Interviewer: The binder covers a surface where a helix meets neighbouring strands on a PIN domain-containing protein from Streptomycetaceae.

The target sequence is MKRRGGEHAPPLRVFVLDCEALSLAVRGDRKMIAWLDLAARGEAEVVTSPMTLVEAYDCRMTEQRWDWVLSRLKVADIGKDEARQARRLLADTKLHGHKYAIDAVLAVVARQQQGQVTVFASDVDDLEKLVPDTVVVKKV

The starting 64-residue minibinder is SREARRRRQLEQALDLYELFPRVARESGRRATFRDSDGEELTPEEAAEAFLSNDDDGVSIENLQ

Structure prediction before any mutation:
């Protein structure tokens, strides 16, 4: 397939964080911070869902700590269309929304990204069911 | 395929792990990857550990 210019442009890189990955970043985990540092240097974008952000809330961490992490990531917009997509993913994989709603929404966020997508997640098996084969899921 | 997926995943992981040494060199530093025994790993070895989900297998030093 031919495209007007830029057919050999460098790939975009996106890191999608689940609740555990986000929690690790907030706690200052060295490996998670190294990934965020790459993004801060312009080598990747970091994205999560608003539901994941809510799930990761920990009142024991300071507001400054949260603000630092939040300034380094984007929170995707989730509306009616995203909810429909998440519901369809659950139906297609025969997973119950009661247990998998947040993972399904995060998978929609991952599917919306352009380029090389890496999902950092605590339960790799669950996320791998919900994302396409082109998305790498890394356990944290 | 399974083989095509694994090749693509390895290429992606290697791309990521080659970024650490490059970024470090731009800052006058040297990024080092080490396994749980303290032995230095190449970016390719680190990328393979990444894909195998060896949670404690790789540390990244001197990036900061």
């Amino acid at each position: 397939m031919k495209r007007r210019g830029g057919e050999h442009a460098p790939p975009l890189r996106v890191f999608v964080l689940d609740c555990e990955a986000l929690s690790l970043a907030v706690r200052g985990d060295r490996k998670m911070i190294a990934w965020l540092d790459l993004a801060a240097r312009g080598e990747a974008e970091v994205v999560t869902s608003p539901m994941t952000l809510v799930e990761a809330y920990d009142c024991r961490m300071t507001e400054q700590r949260w603000d630092w992490v939040l300034s380094r990531l984007k929170v995707a917009d989730i509306g009616k269309d995203e909810a429909r997509q998440a519901r369809r993913l659950l139906a297609d994989t025969k997973l119950h929304g009661h247990k998998y709603a947040i993972d399904a929404v995060l998978a929609v966020v991952a599917r919306q990204q352009q380029g090389q997508v890496t999902v950092f997640a605590s339960d790799v098996d669950d996320l791998e069911k919900l994302v396409p084969d082109t998305v790498v899921v890394k356990k944290v | 395929s399974r083989e095509a997926r694994r090749r693509r995943q390895l290429e992606q992981a290697l791309d990521l792990y080659e970024l650490f040494p490059r970024v470090a060199r731009e800052s006058g530093r040297r990024a080092t990857f080490r396994d749980s025994d303290g032995e230095e790993l190449t970016p390719e070895e680190a990328a393979e550990a990444f894909l195998s989900n060896d949670d404690d297998g790789v540390s990244i030093e001197n990036l900061q």

How are variants judged?

Designer: Each is compared with the reference, the best design so far. All structures and outcomes are computed, with nothing measured in a lab.

Interviewer: Would the L63Y variant outcompete the starting design?

Designer: Yes, it is predicted to. In a binder loop, leucine rests on target A34 alone. Tyrosine also reaches target D37 and L38 and hydrogen-bonds to D37, so broader coverage of that helix probably helps. This becomes the reference.

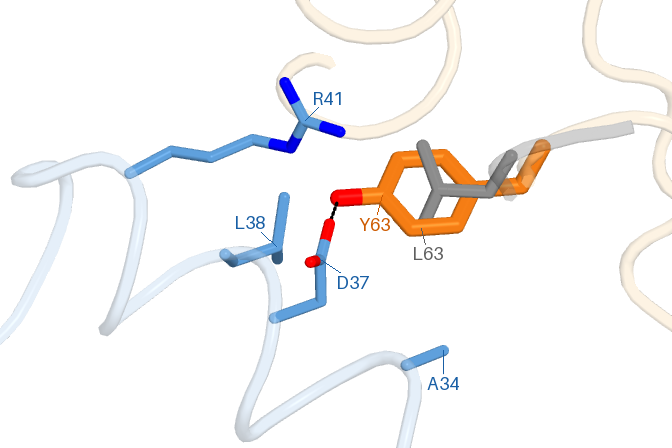
L63Y beside target A34, D37, L38 and R41, with the old side chain gray, the new one orange and target residues blue. Here and below, any dashes link polar atoms that lie close in one sampled model; the text follows the consensus of the predictions, so the two can differ.

Interviewer: Does Y63N make this a weaker binder?

Designer: Yes, far weaker in the prediction. Small, polar asparagine keeps none of the ring's contacts, and binder D55 loses its backbone hydrogen bond to target K31. Y63 stays.

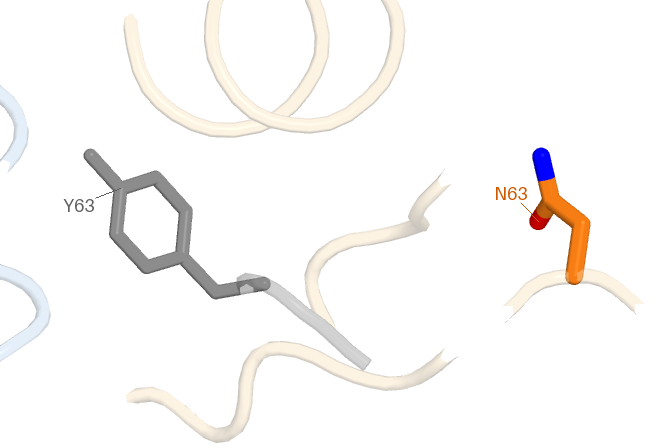
Y63N, with the old binder laid onto the new pose.

Interviewer: Would leaving out G57D mean missing a better binder?

Designer: Yes, predicted binding improves. Neither residue at this loop position steadily touches the target. Binder F50 gains a backbone hydrogen bond to target K138 and leaves target V136, so any effect seems indirect. G57D is carried forward.

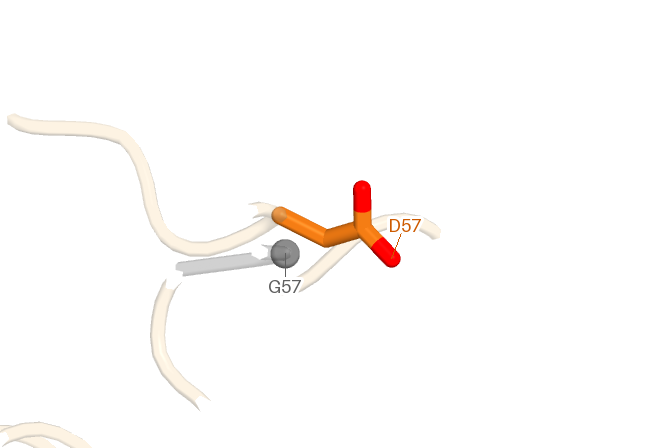
G57D, with no target residue close enough to draw.

Interviewer: Is E48R affinity-enhancing, affinity-reducing or affinity-neutral?

Designer: Neutral, as modelled. Neither side chain at this spot on the binder's second helix steadily contacts the target, which may be why reversing the charge is tolerated. The reference keeps E48.

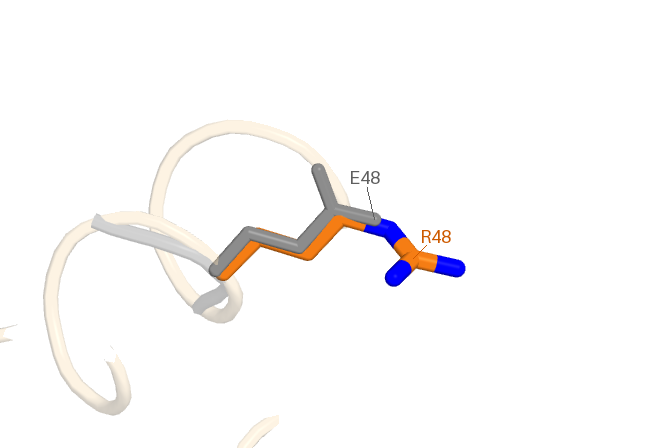
E48R, with no target residue close enough to draw.

Interviewer: With Y17A and D55Q, would the complex be more or less stable?

Designer: Much less stable, by prediction. On the binder's first helix, alanine gives up tyrosine's packing against target W35. In the loop, Q55 meets target K139 but loses the salt bridge to K138 and the backbone hydrogen bond to K31. Either substitution could be responsible, and neither is kept.

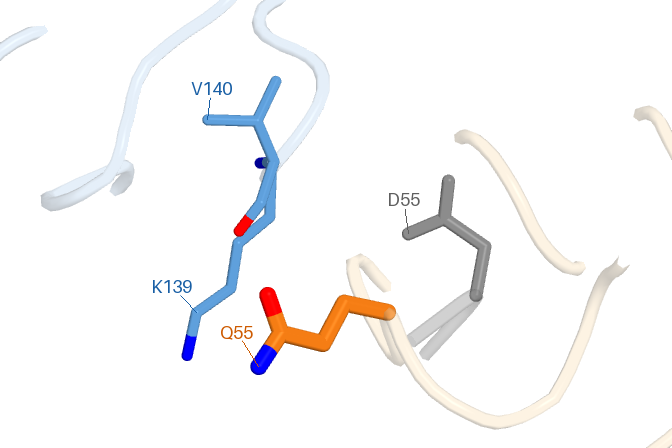
D55Q near target K139 and V140, with the old binder laid onto the new pose.

Interviewer: Would Q12Y outcompete the reference?

Designer: No, it is expected to lose badly. On the first helix, Q12 hydrogen-bonds to target T118 and the V117 backbone. Tyrosine keeps the former but switches to the Q116 backbone, and salt bridges to target R13 and K138 disappear. The bulky ring may unsettle the fit against the strands.

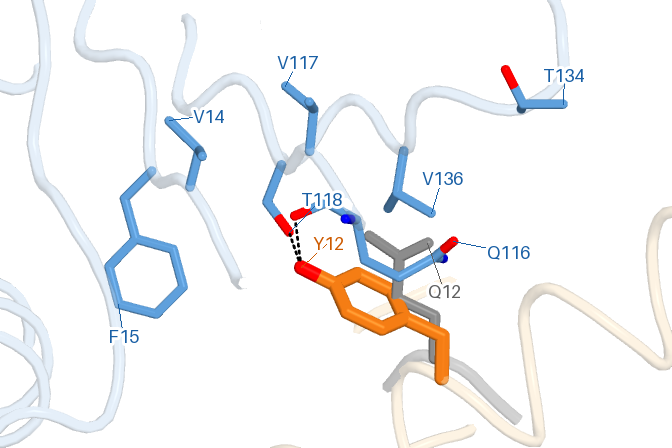
Q12Y among target residues including Q116, V117, T118 and V136.

Interviewer: Does D56L weaken binding?

Designer: Yes, predicted binding falls sharply. Both residues only graze target K31, but neighbouring binder D55 loses its bonds to K31 and K138, while D57 and V58 engage target R30. Aspartate may help maintain the loop's shape, and it stays.

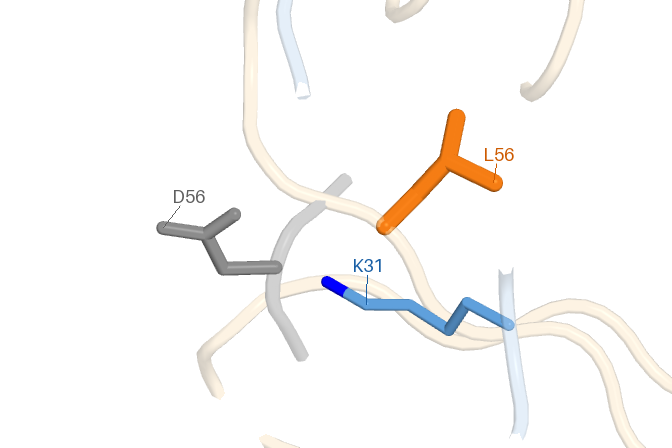
D56L beside target K31.

Interviewer: Would skipping R8F with S27T mean missing a better binder?

Designer: No, computed binding is about the same, so neither is kept. On the first helix, position 8 trades a salt bridge with target D133 for packing against T134, while position 27 still just brushes target R41. Binder Q12 loses both hydrogen bonds, so those alone seem not to decide the outcome.

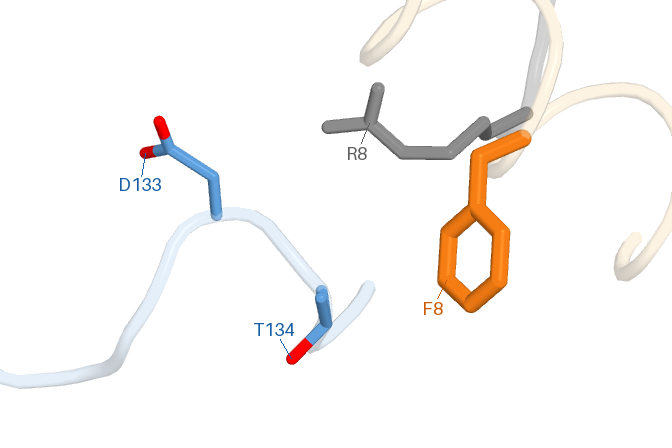
R8F near target D133 and T134.

Interviewer: How would you categorise Y63L for affinity?

Designer: Strongly affinity-reducing, in the prediction. Restoring leucine leaves only the contact with target A34, giving up D37 and L38. That again suggests the ring's reach matters, and Y63 stays.

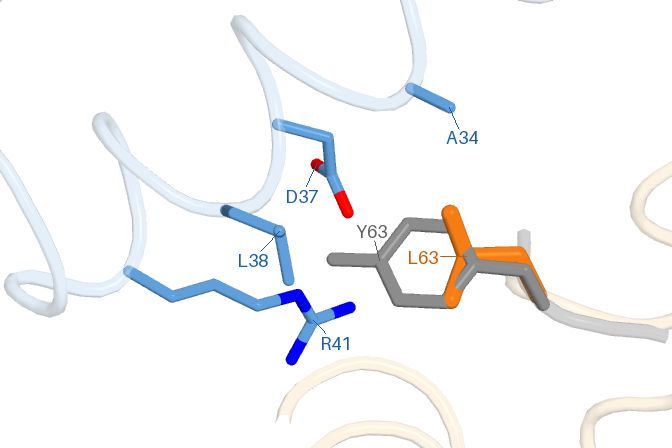
Y63L beside target A34, D37, L38 and R41.

Interviewer: If I60L and Y63F went in, would the complex be more or less stable?

Designer: About equally stable, as modelled. L60, on a binder strand, only skims target R30 and A34. Phenylalanine keeps tyrosine's packing without the hydrogen bond to target D37. The ring thus seems more important than the hydroxyl, though I60L could be compensating. The reference stands.

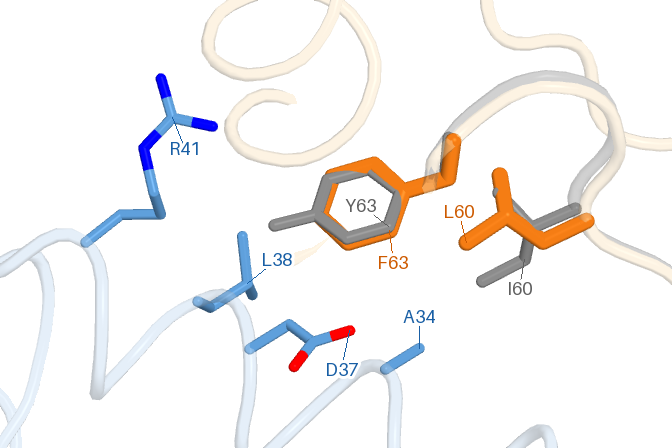
Y63F and I60L, with target A34, D37, L38 and R41.

Interviewer: Would F50R outcompete the reference?

Designer: No, it is predicted to lose heavily. From the second helix, F50 nestles against target W35, F120 and K138. Arginine would bring positive charge to an aromatic patch beside a lysine, probably a poor match. The variant cannot be placed reliably, so its contacts are unknown.

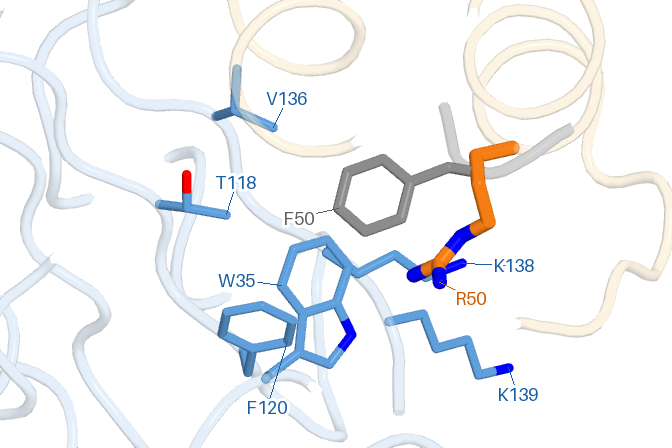
F50R laid onto the earlier design's pose, near target residues including W35, F120 and K138.

Interviewer: Do Y17L and S27Q together make a weaker binder?

Designer: No, a stronger one is predicted. L17 has only a glancing contact with target W35, while the longer Q27 lies against target R41 and binder L16 gains target T118. Better packing along the first helix may explain it, but neither substitution can be credited alone. Both enter the reference.

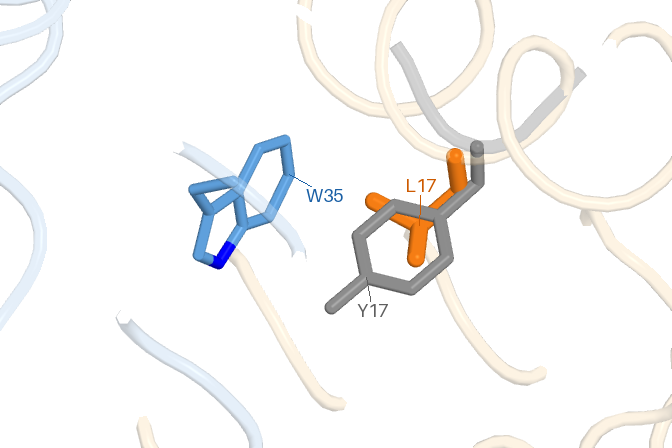
Y17L beside target W35.

Interviewer: Would dropping L16F with F50Y mean missing a better binder?

Designer: No, expected binding declines steeply. On the first helix, F16 adds target R13 and Q116 to leucine's contacts. Y50 keeps its packing but loses the backbone hydrogen bond to target K138, and binder N53 loses its bonds to K138 and K139. Either larger side chain might crowd the interface. Neither is kept.

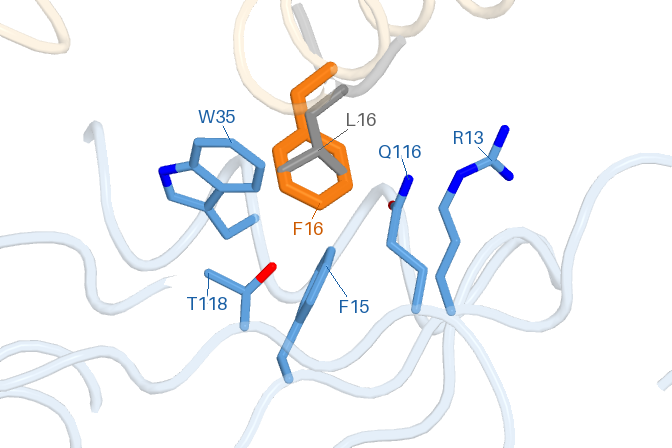
L16F among target R13, F15, W35, Q116 and T118.

Interviewer: Does Q12P enhance affinity, reduce it or leave it unchanged?

Designer: It reduces predicted affinity. Proline still meets target Q116 but loses V117, T118 and V136, and may distort the binder's helix. New salt bridges from binder R2 to target D125 and E128 apparently do not compensate. Q12 stays.

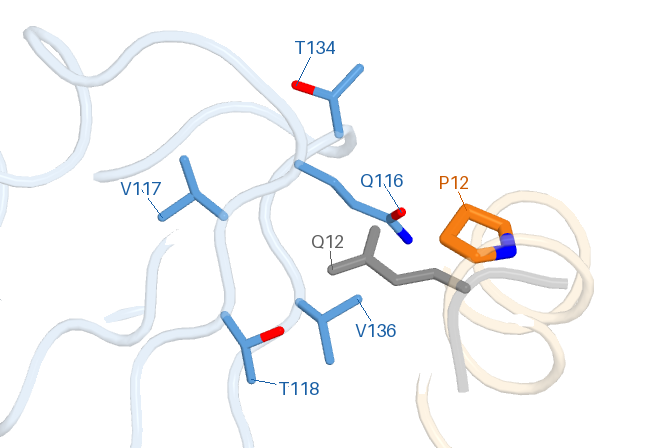
Q12P near target Q116, V117, T118, T134 and V136.

Interviewer: With F50S and Y63M, would the complex be more or less stable?

Designer: Far less stable, by prediction. Two rings go, one from against target W35 and K138, the other from target A34, D37 and L38. Lost packing is a plausible cause, but no dependable pose emerges and the effects cannot be separated. Neither is kept.

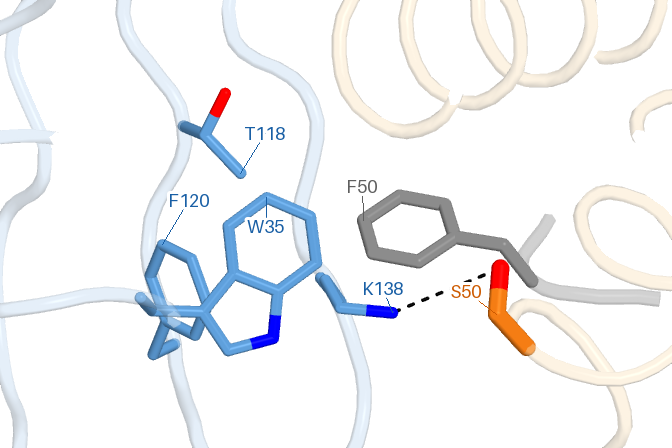
F50S near target W35, T118, F120 and K138.

Interviewer: Would Q9V outcompete the reference?

Designer: No, it is expected to lose by a wide margin. Both residues touch target V136 from the first helix, so local contacts do not explain it. Valine suits helices less well and might shift the binder, as distant contacts with target K31 and A34 disappear.

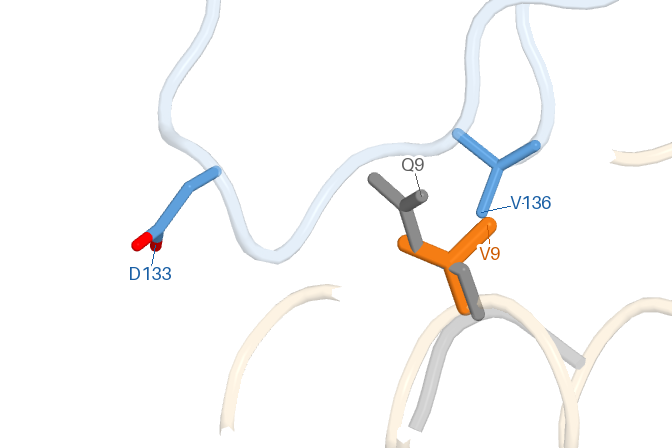
Q9V beside target D133 and V136.

Interviewer: Do R8K and A49L weaken binding?

Designer: No, it is equivalent as modelled. Position 8 loses only faint contacts with target D133 and T134, and position 49, on the second helix, still hardly reaches target K138. Both seem peripheral, and neither substitution is adopted.

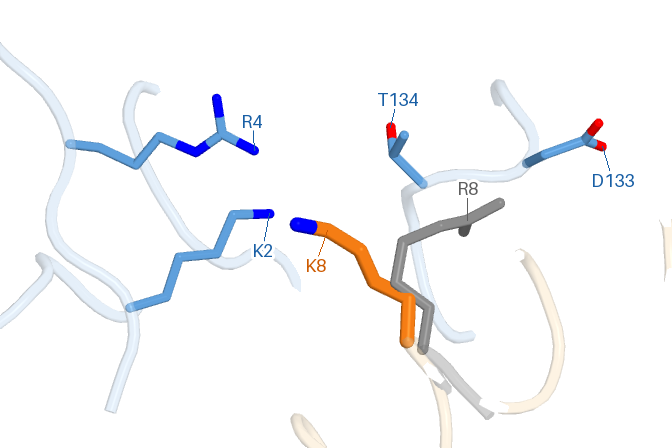
R8K with target K2, R4, D133 and T134.

Interviewer: Which design is best overall?

Designer: The one carrying L63Y, G57D, Y17L and S27Q, predicted to bind far better than the start, with a confidently modelled interface.

Its sequence is SREARRRRQLEQALDLLELFPRVAREQGRRATFRDSDGEELTPEEAAEAFLSNDDDDVSIENYQ

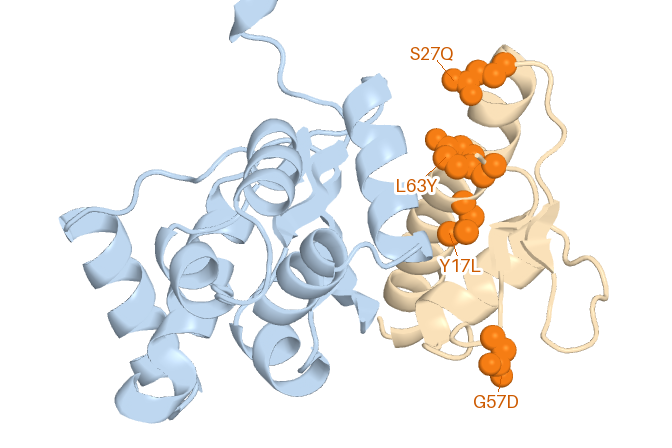
The final complex, with the target pale blue, the binder pale orange and side chains that differ from the start as orange spheres.

Interviewer: What does this target want from a binder?

Designer: The predictions favor a hydrophobic centre, with binder L16, L19, F20 and F50 covering target F15, W35 and L38, plus an aromatic ring at binder position 63 along the target's helix. They favor glutamines at binder positions 9 and 12 against the strands, and L17 paired with Q27, which reaches target R41. Around the edge, binder D15 pairs with target R13, and an acidic binder loop, D55 to D57, lies near target K31 and K138.

They disfavor leucine or asparagine at binder position 63, arginine at 50, enlarging 16 and 50 together, and Y17A combined with D55Q. The same goes for valine at 9, tyrosine or proline at 12, and leucine at 56, even though that last position scarcely meets the target.